# Replacements in an antibody against a DUF5655 domain protein

The target was a DUF5655 domain-containing protein from Mycobacteriaceae, and the binder was an antibody Fv, a heavy-chain and a light-chain variable domain. The site posed a mixed chemical problem. Arginines R35, R45, R54, R68 and R97 gave it much positive charge, while D62 and E63 formed a small acidic spot. Between them lay greasy residues such as V65, V66 and L95, and G69, G94 and S70, which offer little side chain to hold. A binder had to satisfy charge, grease and exposed backbone together.

Every structure and every binding effect described here was computed, not measured. Residues are numbered sequentially along each chain shown.

Target sequence: MTVVDDWQRTCSEFRIEEIWTGVFASGFGEVGDGRSFSFHTEQHRLVVDIYRPRLAGPVPHDEDVVARGSRHLFEIDVTDERSLAAAVRDVVSGLTR

Starting design: VH: QVQLVQSGAEVKKPGSSVKVSCKASGGTSPFQVFSWVRQAPGQGLEWMGWILEYDGRRNYAQKFQGRVIITADESSNTAYMELNSLKSEDTAVYYCAKEEDDEDGDWVPLYLLDLSIWGQGTMVTVSS VL: DIVLTQTPLSLPVSLGDQASISCRSSQSVLENGWNTNIHWYLQKPGQSPKLLIYKVSNRASGVPDRFSGSGSGTDFTLKISRVEAEDLGVYFCSQTDEYLRITFGAGTKLELK

Predicted starting complex, target first:
Amino acid sequence: MTVVDDWQRTCSEFRIEEIWTGVFASGFGEVGDGRSFSFHTEQHRLVVDIYRPRLAGPVPHDEDVVARGSRHLFEIDVTDERSLAAAVRDVVSGLTR
Amino acid sequence: QVQLVQSGAEVKKPGSSVKVSCKASGGTSPFQVFSWVRQAPGQGLEWMGWILEYDGRRNYAQKFQGRVIITADESSNTAYMELNSLKSEDTAVYYCAKEEDDEDGDWVPLYLLDLSIWGQGTMVTVSS
Amino acid sequence: DIVLTQTPLSLPVSLGDQASISCRSSQSVLENGWNTNIHWYLQKPGQSPKLLIYKVSNRASGVPDRFSGSGSGTDFTLKISRVEAEDLGVYFCSQTDEYLRITFGAGTKLELK
């Protein structure tokens, strides 16, 4: 397969672009395969939305959501950036395989 | 094991509406997606739309836009499909279907929509 | 809208035969999505459809290994290595597009000669 160069540059890594910790944690980032995601806390859950690639505009809309998932916050310290980021990575990984 | 049980058969007159219910048992995920698929006698499968129970987000096939209303009641774990302005060509079996719940998590990969769980079907006959 | 074209529409077989059913999309599924979301269902008379294969080649729970799926781009295939009586019925392929809308192929009836 000769498209490895393009894929590695596009899908090189999962990353969180912005992360806001606290009781009302939120943020967004890139899956690593052209899709983006956002996350926020809601009613003791971490909720993650995955957006389709090639968004029509700069801000994703509800119609752009291609996967959604959540995780209970029971063992997640949302005031700790590493704990929150690890939880976000786990949910994104489950939603994208 | 989740099961989908649908409301009983209905006979309707042209111009009227029908509302079919689909109750899920065994599943507790807040991210359930209920899809509606119909099949006219001797014909293939035709997707009508889906609803994400959690926030009520809906998606309808273009053919049914404006005539179909899909809703869900989280408290009773029941989805509904209402089809308005019925015509004889709307005579069909109407199925609800959903993806299998993830045992360890609460997520729905909307991009897959592999329908592993199906209701028994509801026959709707529109008599002229 | 993506159109799925199944061939053949009717496939007469003898028990023990190998069977092959084609599903061709009007557009590349990869171009309209980031995953290949082709699924296969079997519907026996008087029954609801049952999922056989999801995401091109993954067998659903309880599906025997004589069923296999393959394909890419616009061309997808379901194969049955040795047809049994319980395999008779109508097979449908489906796809999910980038707008999360589903379409089905017209169906292929697998029936005895």

The starting complex was modelled too uncertainly for its contacts to be read. It served as the first working design.

## Trial 1: heavy-chain D106T + P109K

Heavy-chain D106T + P109K yielded a binder predicted to grip the target far more firmly than the starting design, and it became the working design. Both residues sit in CDR-H3. What D106 and P109 had done was unclear, but the new model was readable. T106 hydrogen-bonded to the backbone of target S70 through both its own backbone and its side chain. The K109 side chain hydrogen-bonded to the backbone of target G94 and R97 and lay against L95. Lysine's long polar chain, which proline lacks, may have helped, though the two replacements were not separated.

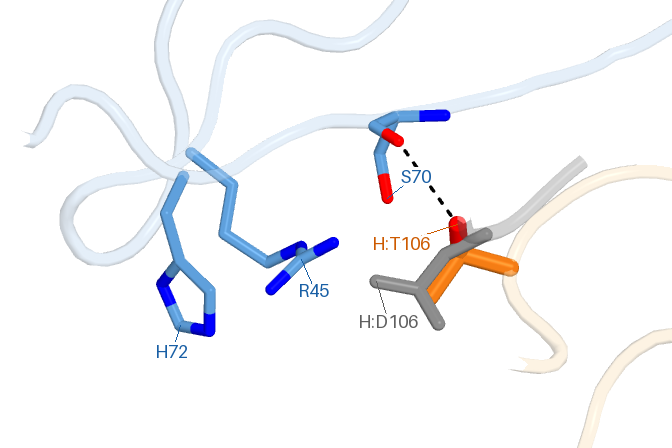
Heavy-chain D106T with target residues R45, S70 and H72; the old side chain is gray, the new one orange and the target blue. These views use one predicted model apiece and draw its polar contacts as dashes; a bond that most other predictions lack is treated as absent in the text.

## Trial 2: heavy-chain F31Y + W107L

Heavy-chain F31Y + W107L was predicted to be favorable for binding, and the pair was carried forward. In CDR-H1, F31 had packed against target R68; Y31 covered R68 and G69. In CDR-H3, W107 had packed against target G69, V91, G94 and L95 and hydrogen-bonded to the backbone of S70, whereas L107 kept only L95. The leucine therefore gave up contacts, and the model does not explain why the pair gained. Nor does it say which replacement mattered more.

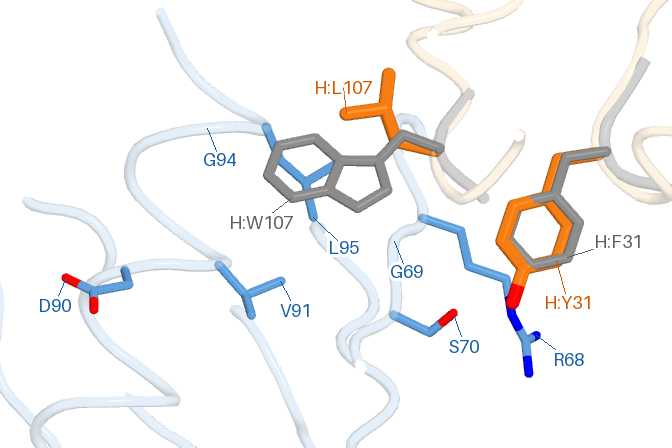
Heavy-chain W107L and F31Y with target residues R68, G69, S70, D90, V91, G94 and L95.

## Trial 3: heavy-chain V108P + light-chain K55R

Carrying heavy-chain V108P + light-chain K55R, the binder was probably far weaker than the working design, which stayed as it was. V108, in CDR-H3, had paired backbone to backbone with target R68. Light-chain K55, in CDR-L2, had used its side chain to hydrogen-bond to the backbone of target R97. With both replaced, the modelled complex became too uncertain to show what P108 or R55 did. Proline has no backbone N–H to offer, which may have hurt at a position that relied on backbone pairing, but this trial could not separate the two changes.

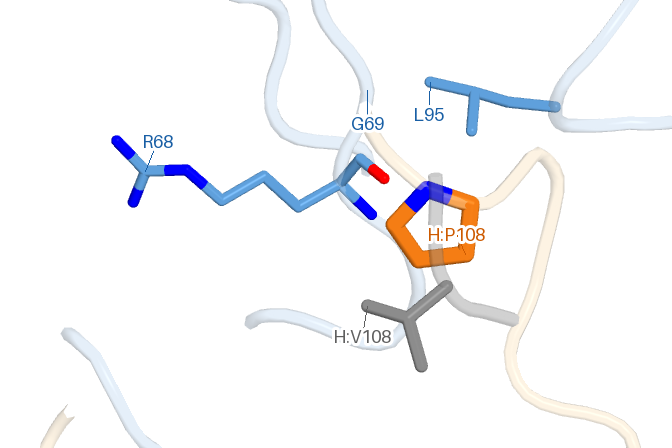
Heavy-chain V108P, laid onto the earlier design's pose, with target residues R68, G69 and L95.

## Trial 4: heavy-chain P30I

With heavy-chain P30I in the sequence, affinity was predicted to be higher, and the replacement was kept. P30, in CDR-H1, had made no lasting contact with the target, and I30 only grazed R45 and S70. Such light touches hardly account for the gain. Elsewhere in the new model, heavy-chain L107 also packed against target G94, and V108 against R68; this firmer CDR-H3 contact may be part of the answer.

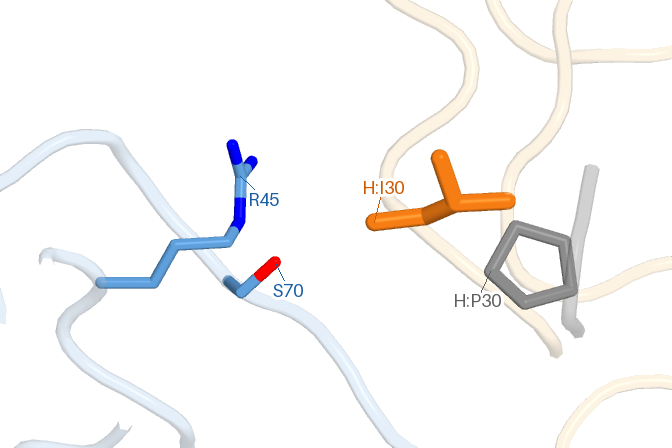
Heavy-chain P30I with target residues R45 and S70.

## Trial 5: heavy-chain I30T + Y31N

Heavy-chain I30T + Y31N yielded a binder predicted to grip the target far less firmly than the working design, so it was dropped. I30 had grazed target R45 and S70, while Y31 had packed against R68, G69 and S70 and hydrogen-bonded to S70. Neither T30 nor N31 held a lasting contact. Heavy-chain Y54 lost its hydrogen bond to target R68, and V108 its packing there. A new salt bridge from heavy-chain D55 to R68 and packing of L107 on G69 did not make up the difference. The loss of tyrosine's broad ring is a likely contributor, though both positions changed.

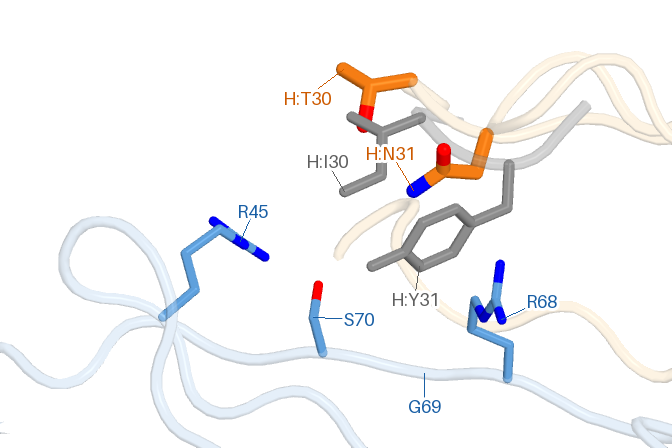
Heavy-chain Y31N and I30T with target residues R45, R68, G69 and S70.

## Trial 6: light-chain G33R

Light-chain G33R was predicted to be neutral for binding, and the working design was left unchanged. Light-chain G33, in CDR-L1, had made no lasting contact. The arginine that replaced it packed against the target's own D33. Opposite charges should suit each other, but no salt bridge was modelled, which may be why the extra contact brought nothing.

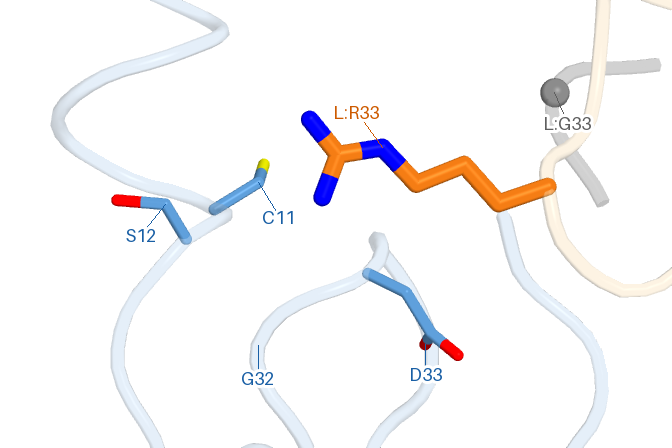
Light-chain G33R, with the old binder laid onto the new pose, and target residues C11, S12, G32 and D33.

## Trial 7: heavy-chain Y54E + R57W

Carrying heavy-chain Y54E + R57W, the binder was probably weaker than the working design, and neither change was kept. Both positions lie in CDR-H2. Y54 had hydrogen-bonded to target R68 and packed against it; E54 formed a salt bridge with R68 instead, as did neighboring D55. The R57 side chain had hydrogen-bonded to the backbone of target D62, E63 and V65 and packed against E63. W57 packed against all three but made no hydrogen bonds. Light-chain K55 also lost its bond to the backbone of R97. Swapping a positive charge for a neutral ring beside two acids probably hurt, though the pair was not split.

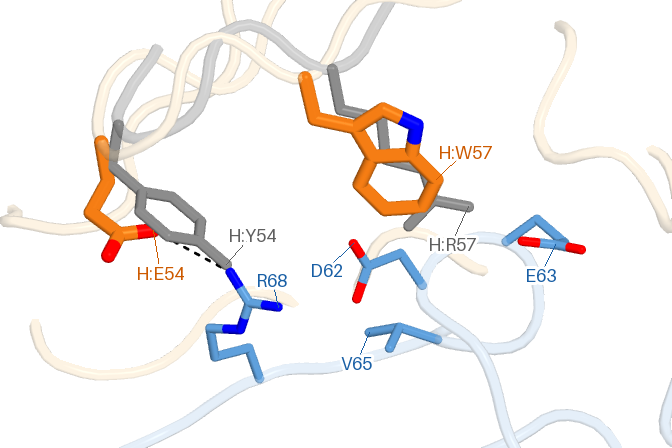
Heavy-chain R57W and Y54E with target residues D62, E63, V65 and R68.

## Trial 8: heavy-chain V108P + light-chain N32S

With heavy-chain V108P + light-chain N32S in the sequence, affinity was predicted to be far lower, and the working design stood. V108 had paired backbone to backbone with target R68 and packed against it. Light-chain N32, in CDR-L1, had only brushed P53. The model again became too uncertain to read. Since N32 had so little to lose, and P108 had fared just as poorly beside a different partner in trial 3, suspicion falls on the proline, without proof.

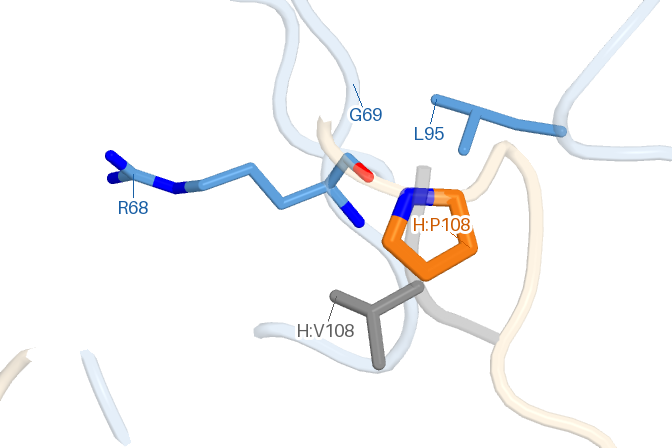
Heavy-chain V108P, laid onto the earlier design's pose, with target residues R68, G69 and L95.

## Trial 9: heavy-chain I30W

Heavy-chain I30W yielded a binder predicted to grip the target less firmly than the working design, so I30 was retained. Where I30 had merely grazed target R45 and S70, W30 packed against R45. The contact grew while the prediction worsened, so the contacts do not explain the result. Tryptophan's bulk may have carried a cost that they do not show.

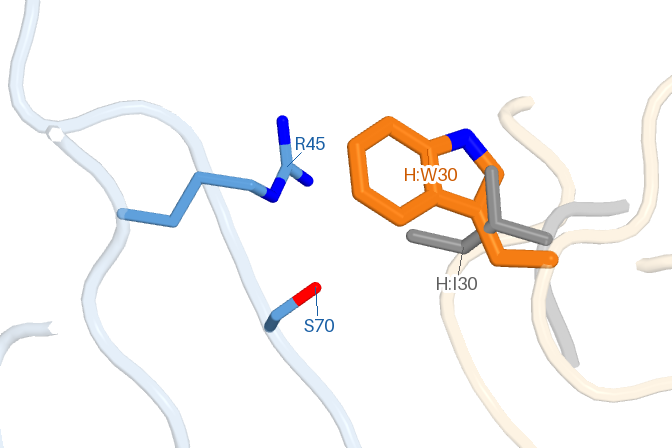
Heavy-chain I30W with target residues R45 and S70.

## Trial 10: heavy-chain Y31F

Heavy-chain Y31F was predicted to be strongly unfavorable for binding, and Y31 stayed. This replacement removed only a hydroxyl group. F31 still packed against target R68, G69 and S70, as Y31 had, but the hydrogen bond to S70 was gone. Heavy-chain L107 also lost its packing on G94. Because nothing else in the sequence changed, the drop can be assigned to this position, and the missing hydroxyl is the likely reason.

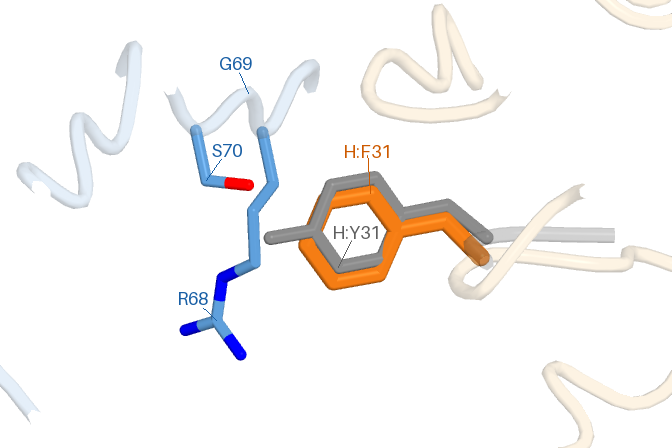
Heavy-chain Y31F with target residues R68, G69 and S70.

## Trial 11: light-chain L100I

Carrying light-chain L100I, the binder was probably no different from the working design, which was not updated. L100, in CDR-L3, had packed against target V66, and I100 did the same. The two side chains are equal in size and similarly greasy, which plausibly explains the tie.

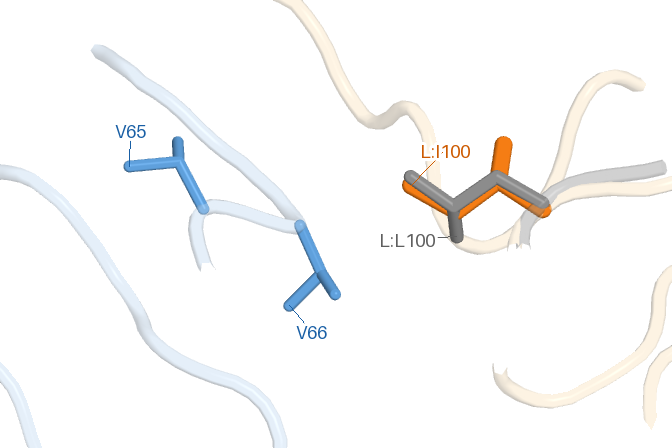
Light-chain L100I with target residues V65 and V66.

## Trial 12: heavy-chain T106Y + K109P

With heavy-chain T106Y + K109P in the sequence, affinity was predicted to be far lower, and both changes were discarded. Y106 kept the backbone pairing with target S70 and packed against R45, but the threonine side chain's hydrogen bond to the S70 backbone was lost. K109 had hydrogen-bonded to the backbone of G94 and R97 and packed on L95; P109 only skimmed V66, A67 and L95. Proline cannot replace lysine's polar reach, a probable part of the loss, but the trial did not divide the blame.

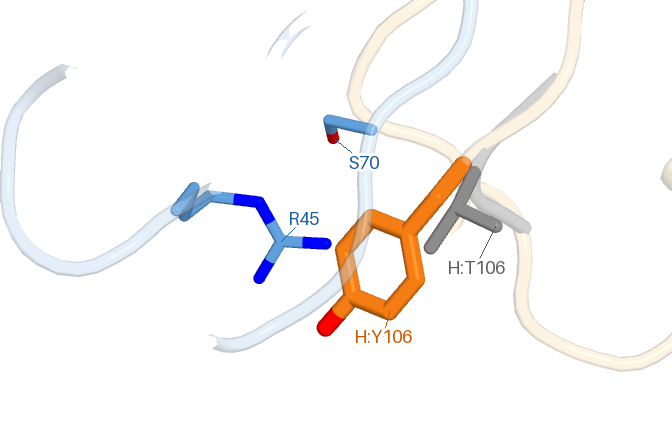
Heavy-chain T106Y with target residues R45 and S70.

## Trial 13: heavy-chain L110R

Heavy-chain L110R yielded a binder predicted to grip the target far less firmly than the working design, and it was not carried on. L110, in CDR-H3, had paired backbone to backbone with target V66 and packed its side chain there. With R110, no contacts could be read with confidence. A charged side chain is a poor match for a greasy valine, and this site is already rich in arginine, so charge is the likely problem.

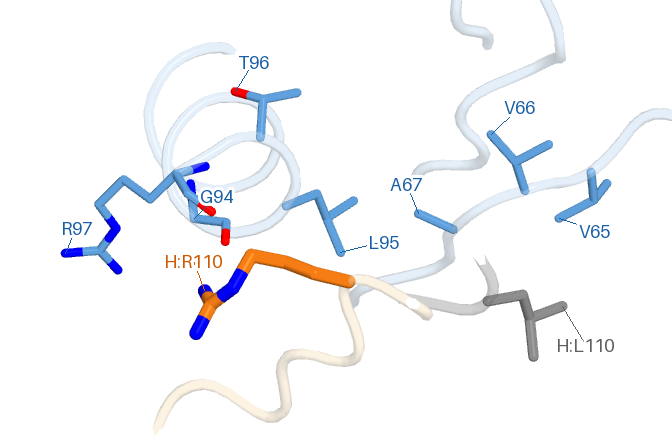
Heavy-chain L110R, laid onto the earlier design's pose, with target residues V65, V66, A67, G94, L95, T96 and R97.

## Trial 14: heavy-chain K109S

Heavy-chain K109S was predicted to be unfavorable for binding, and K109 was kept. The lysine side chain had hydrogen-bonded to the backbone of target G94 and R97 while packing against L95. S109 retained a single kind of contact, a side-chain hydrogen bond to the backbone of L95. Serine is polar but short, and its lack of reach probably explains the decline.

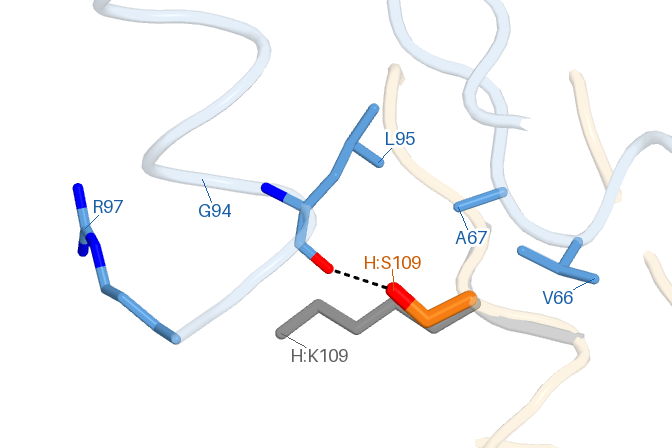
Heavy-chain K109S with target residues V66, A67, G94, L95 and R97.

## Trial 15: heavy-chain L107I + K109F

Carrying heavy-chain L107I + K109F, the binder was probably far weaker than the working design, which remained in place. L107 had packed against target G94 and L95; I107 kept only L95. F109 also packed on L95 but lost lysine's hydrogen bonds to the backbone of G94 and R97. Two further bonds disappeared: heavy-chain Y111 to the backbone of L95, and light-chain K55 to the backbone of R97. Phenylalanine's lack of a polar group probably contributed, although L107I may have too.

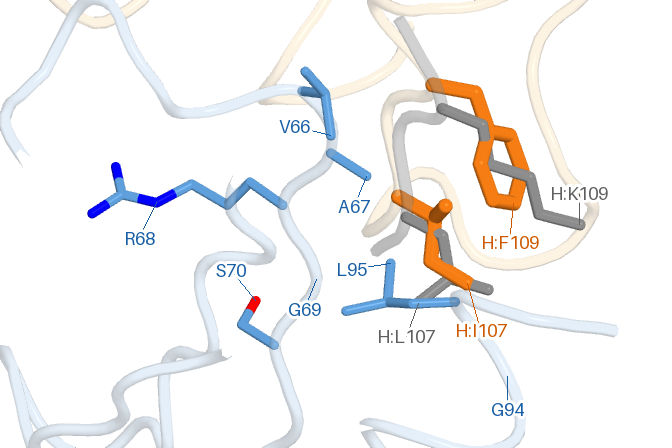
Heavy-chain K109F and L107I with target residues V66, A67, R68, G69, S70, G94 and L95.

## Trial 16: heavy-chain K109Y

With heavy-chain K109Y in the sequence, affinity was predicted to be far lower, and the lysine was again retained. Y109 lightly touched target A67, R68 and L95 and made none of lysine's hydrogen bonds to G94 and R97. Heavy-chain Y54 lost its hydrogen bond to R68, and L107 its packing on G94. Tyrosine has a polar group but not lysine's slim, flexible chain or its charge, a plausible reason for the loss.

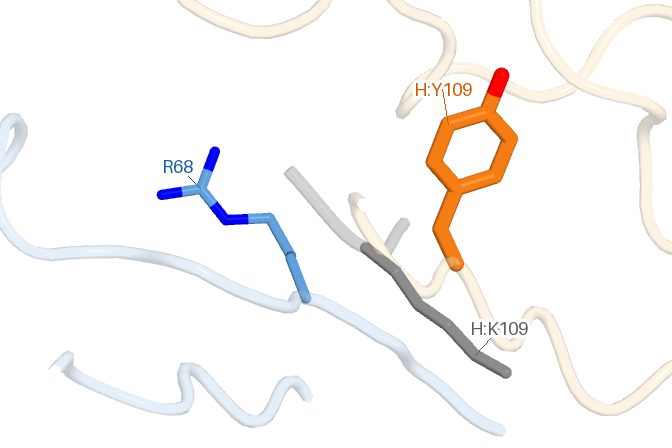
Heavy-chain K109Y, with the old binder laid onto the new pose, and target residue R68.

## Trial 17: heavy-chain I30V + Y31I

Heavy-chain I30V + Y31I yielded a binder predicted to grip the target far less firmly than the working design, and it was set aside. V30 made no lasting contact. I31 still packed against target R68 and G69 but lost S70, including the hydrogen bond. Heavy-chain Y54 moved its hydrogen bond from R68 to E42, and the T106 side chain let go of the S70 backbone. D55 gained a salt bridge to R68 and L107 packed on G69, without rescuing the prediction. Isoleucine's lack of a hydroxyl probably mattered, though V30 may have added to the loss.

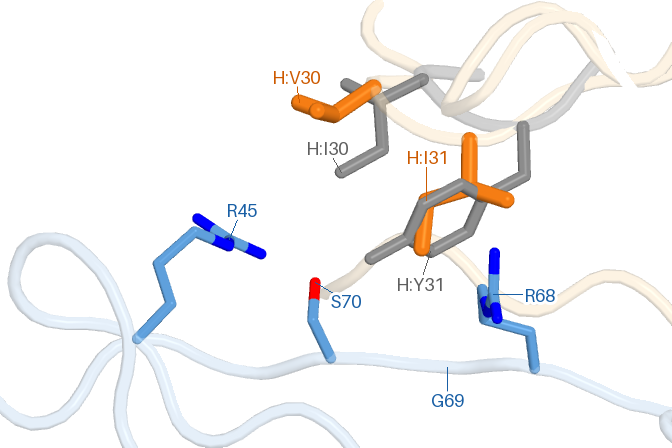
Heavy-chain Y31I and I30V with target residues R45, R68, G69 and S70.

## The best design

The best design was the one reached in trial 4, carrying heavy-chain P30I, F31Y, D106T, W107L and P109K. It was predicted to bind far better than the starting design, with a confidently modelled interface.

Final design: VH: QVQLVQSGAEVKKPGSSVKVSCKASGGTSIYQVFSWVRQAPGQGLEWMGWILEYDGRRNYAQKFQGRVIITADESSNTAYMELNSLKSEDTAVYYCAKEEDDEDGTLVKLYLLDLSIWGQGTMVTVSS VL: DIVLTQTPLSLPVSLGDQASISCRSSQSVLENGWNTNIHWYLQKPGQSPKLLIYKVSNRASGVPDRFSGSGSGTDFTLKISRVEAEDLGVYFCSQTDEYLRITFGAGTKLELK

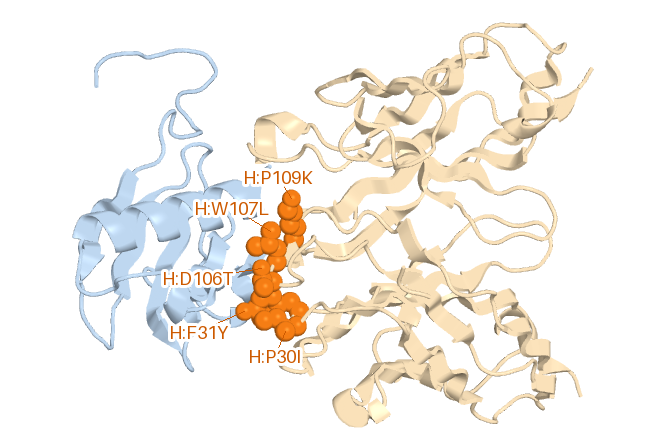
The whole final complex, with the target pale blue, the binder pale orange and the side chains that differ from the start as orange spheres.

## What this target wants from a binder

The predictions favor a CDR-H3 that pairs with the target's backbone and fills in around it with suitable side chains. Heavy-chain T106, V108, L110 and Y111 all pair this way, with target S70, R68 and V66. Proline at 108 is best avoided: it did badly with two different partners, though never tested alone. Position 110 wants a greasy side chain against V66, not a positive charge.

Position 109 wants a long, polar, positively charged side chain that reaches the backbone of G94 and R97. Serine and tyrosine each lost ground alone, and phenylalanine and proline did so in pairs. Threonine at 106 and leucine at 107 belong to the best design, but their own contributions were never isolated.

In CDR-H1, position 31 wants tyrosine, with both its ring and its hydroxyl; phenylalanine alone was much worse. Isoleucine suits position 30 better than proline or tryptophan, while threonine and valine were tried only alongside changes at 31. In CDR-H2, the predictions favor keeping Y54 against R68 and R57 beside D62 and E63, with the caution that the two were replaced together.

The light chain seems more forgiving where it was tested singly: position 33 accepted arginine, and position 100 accepted either leucine or isoleucine against V66. K55 is worth keeping for its bond to the R97 backbone, and E98 for its salt bridge with R54, but neither was tested in isolation. More contact was not reliably better, as W30 showed. The predictions reward side chains that meet the exposed backbone and keep charge away from the greasy spots.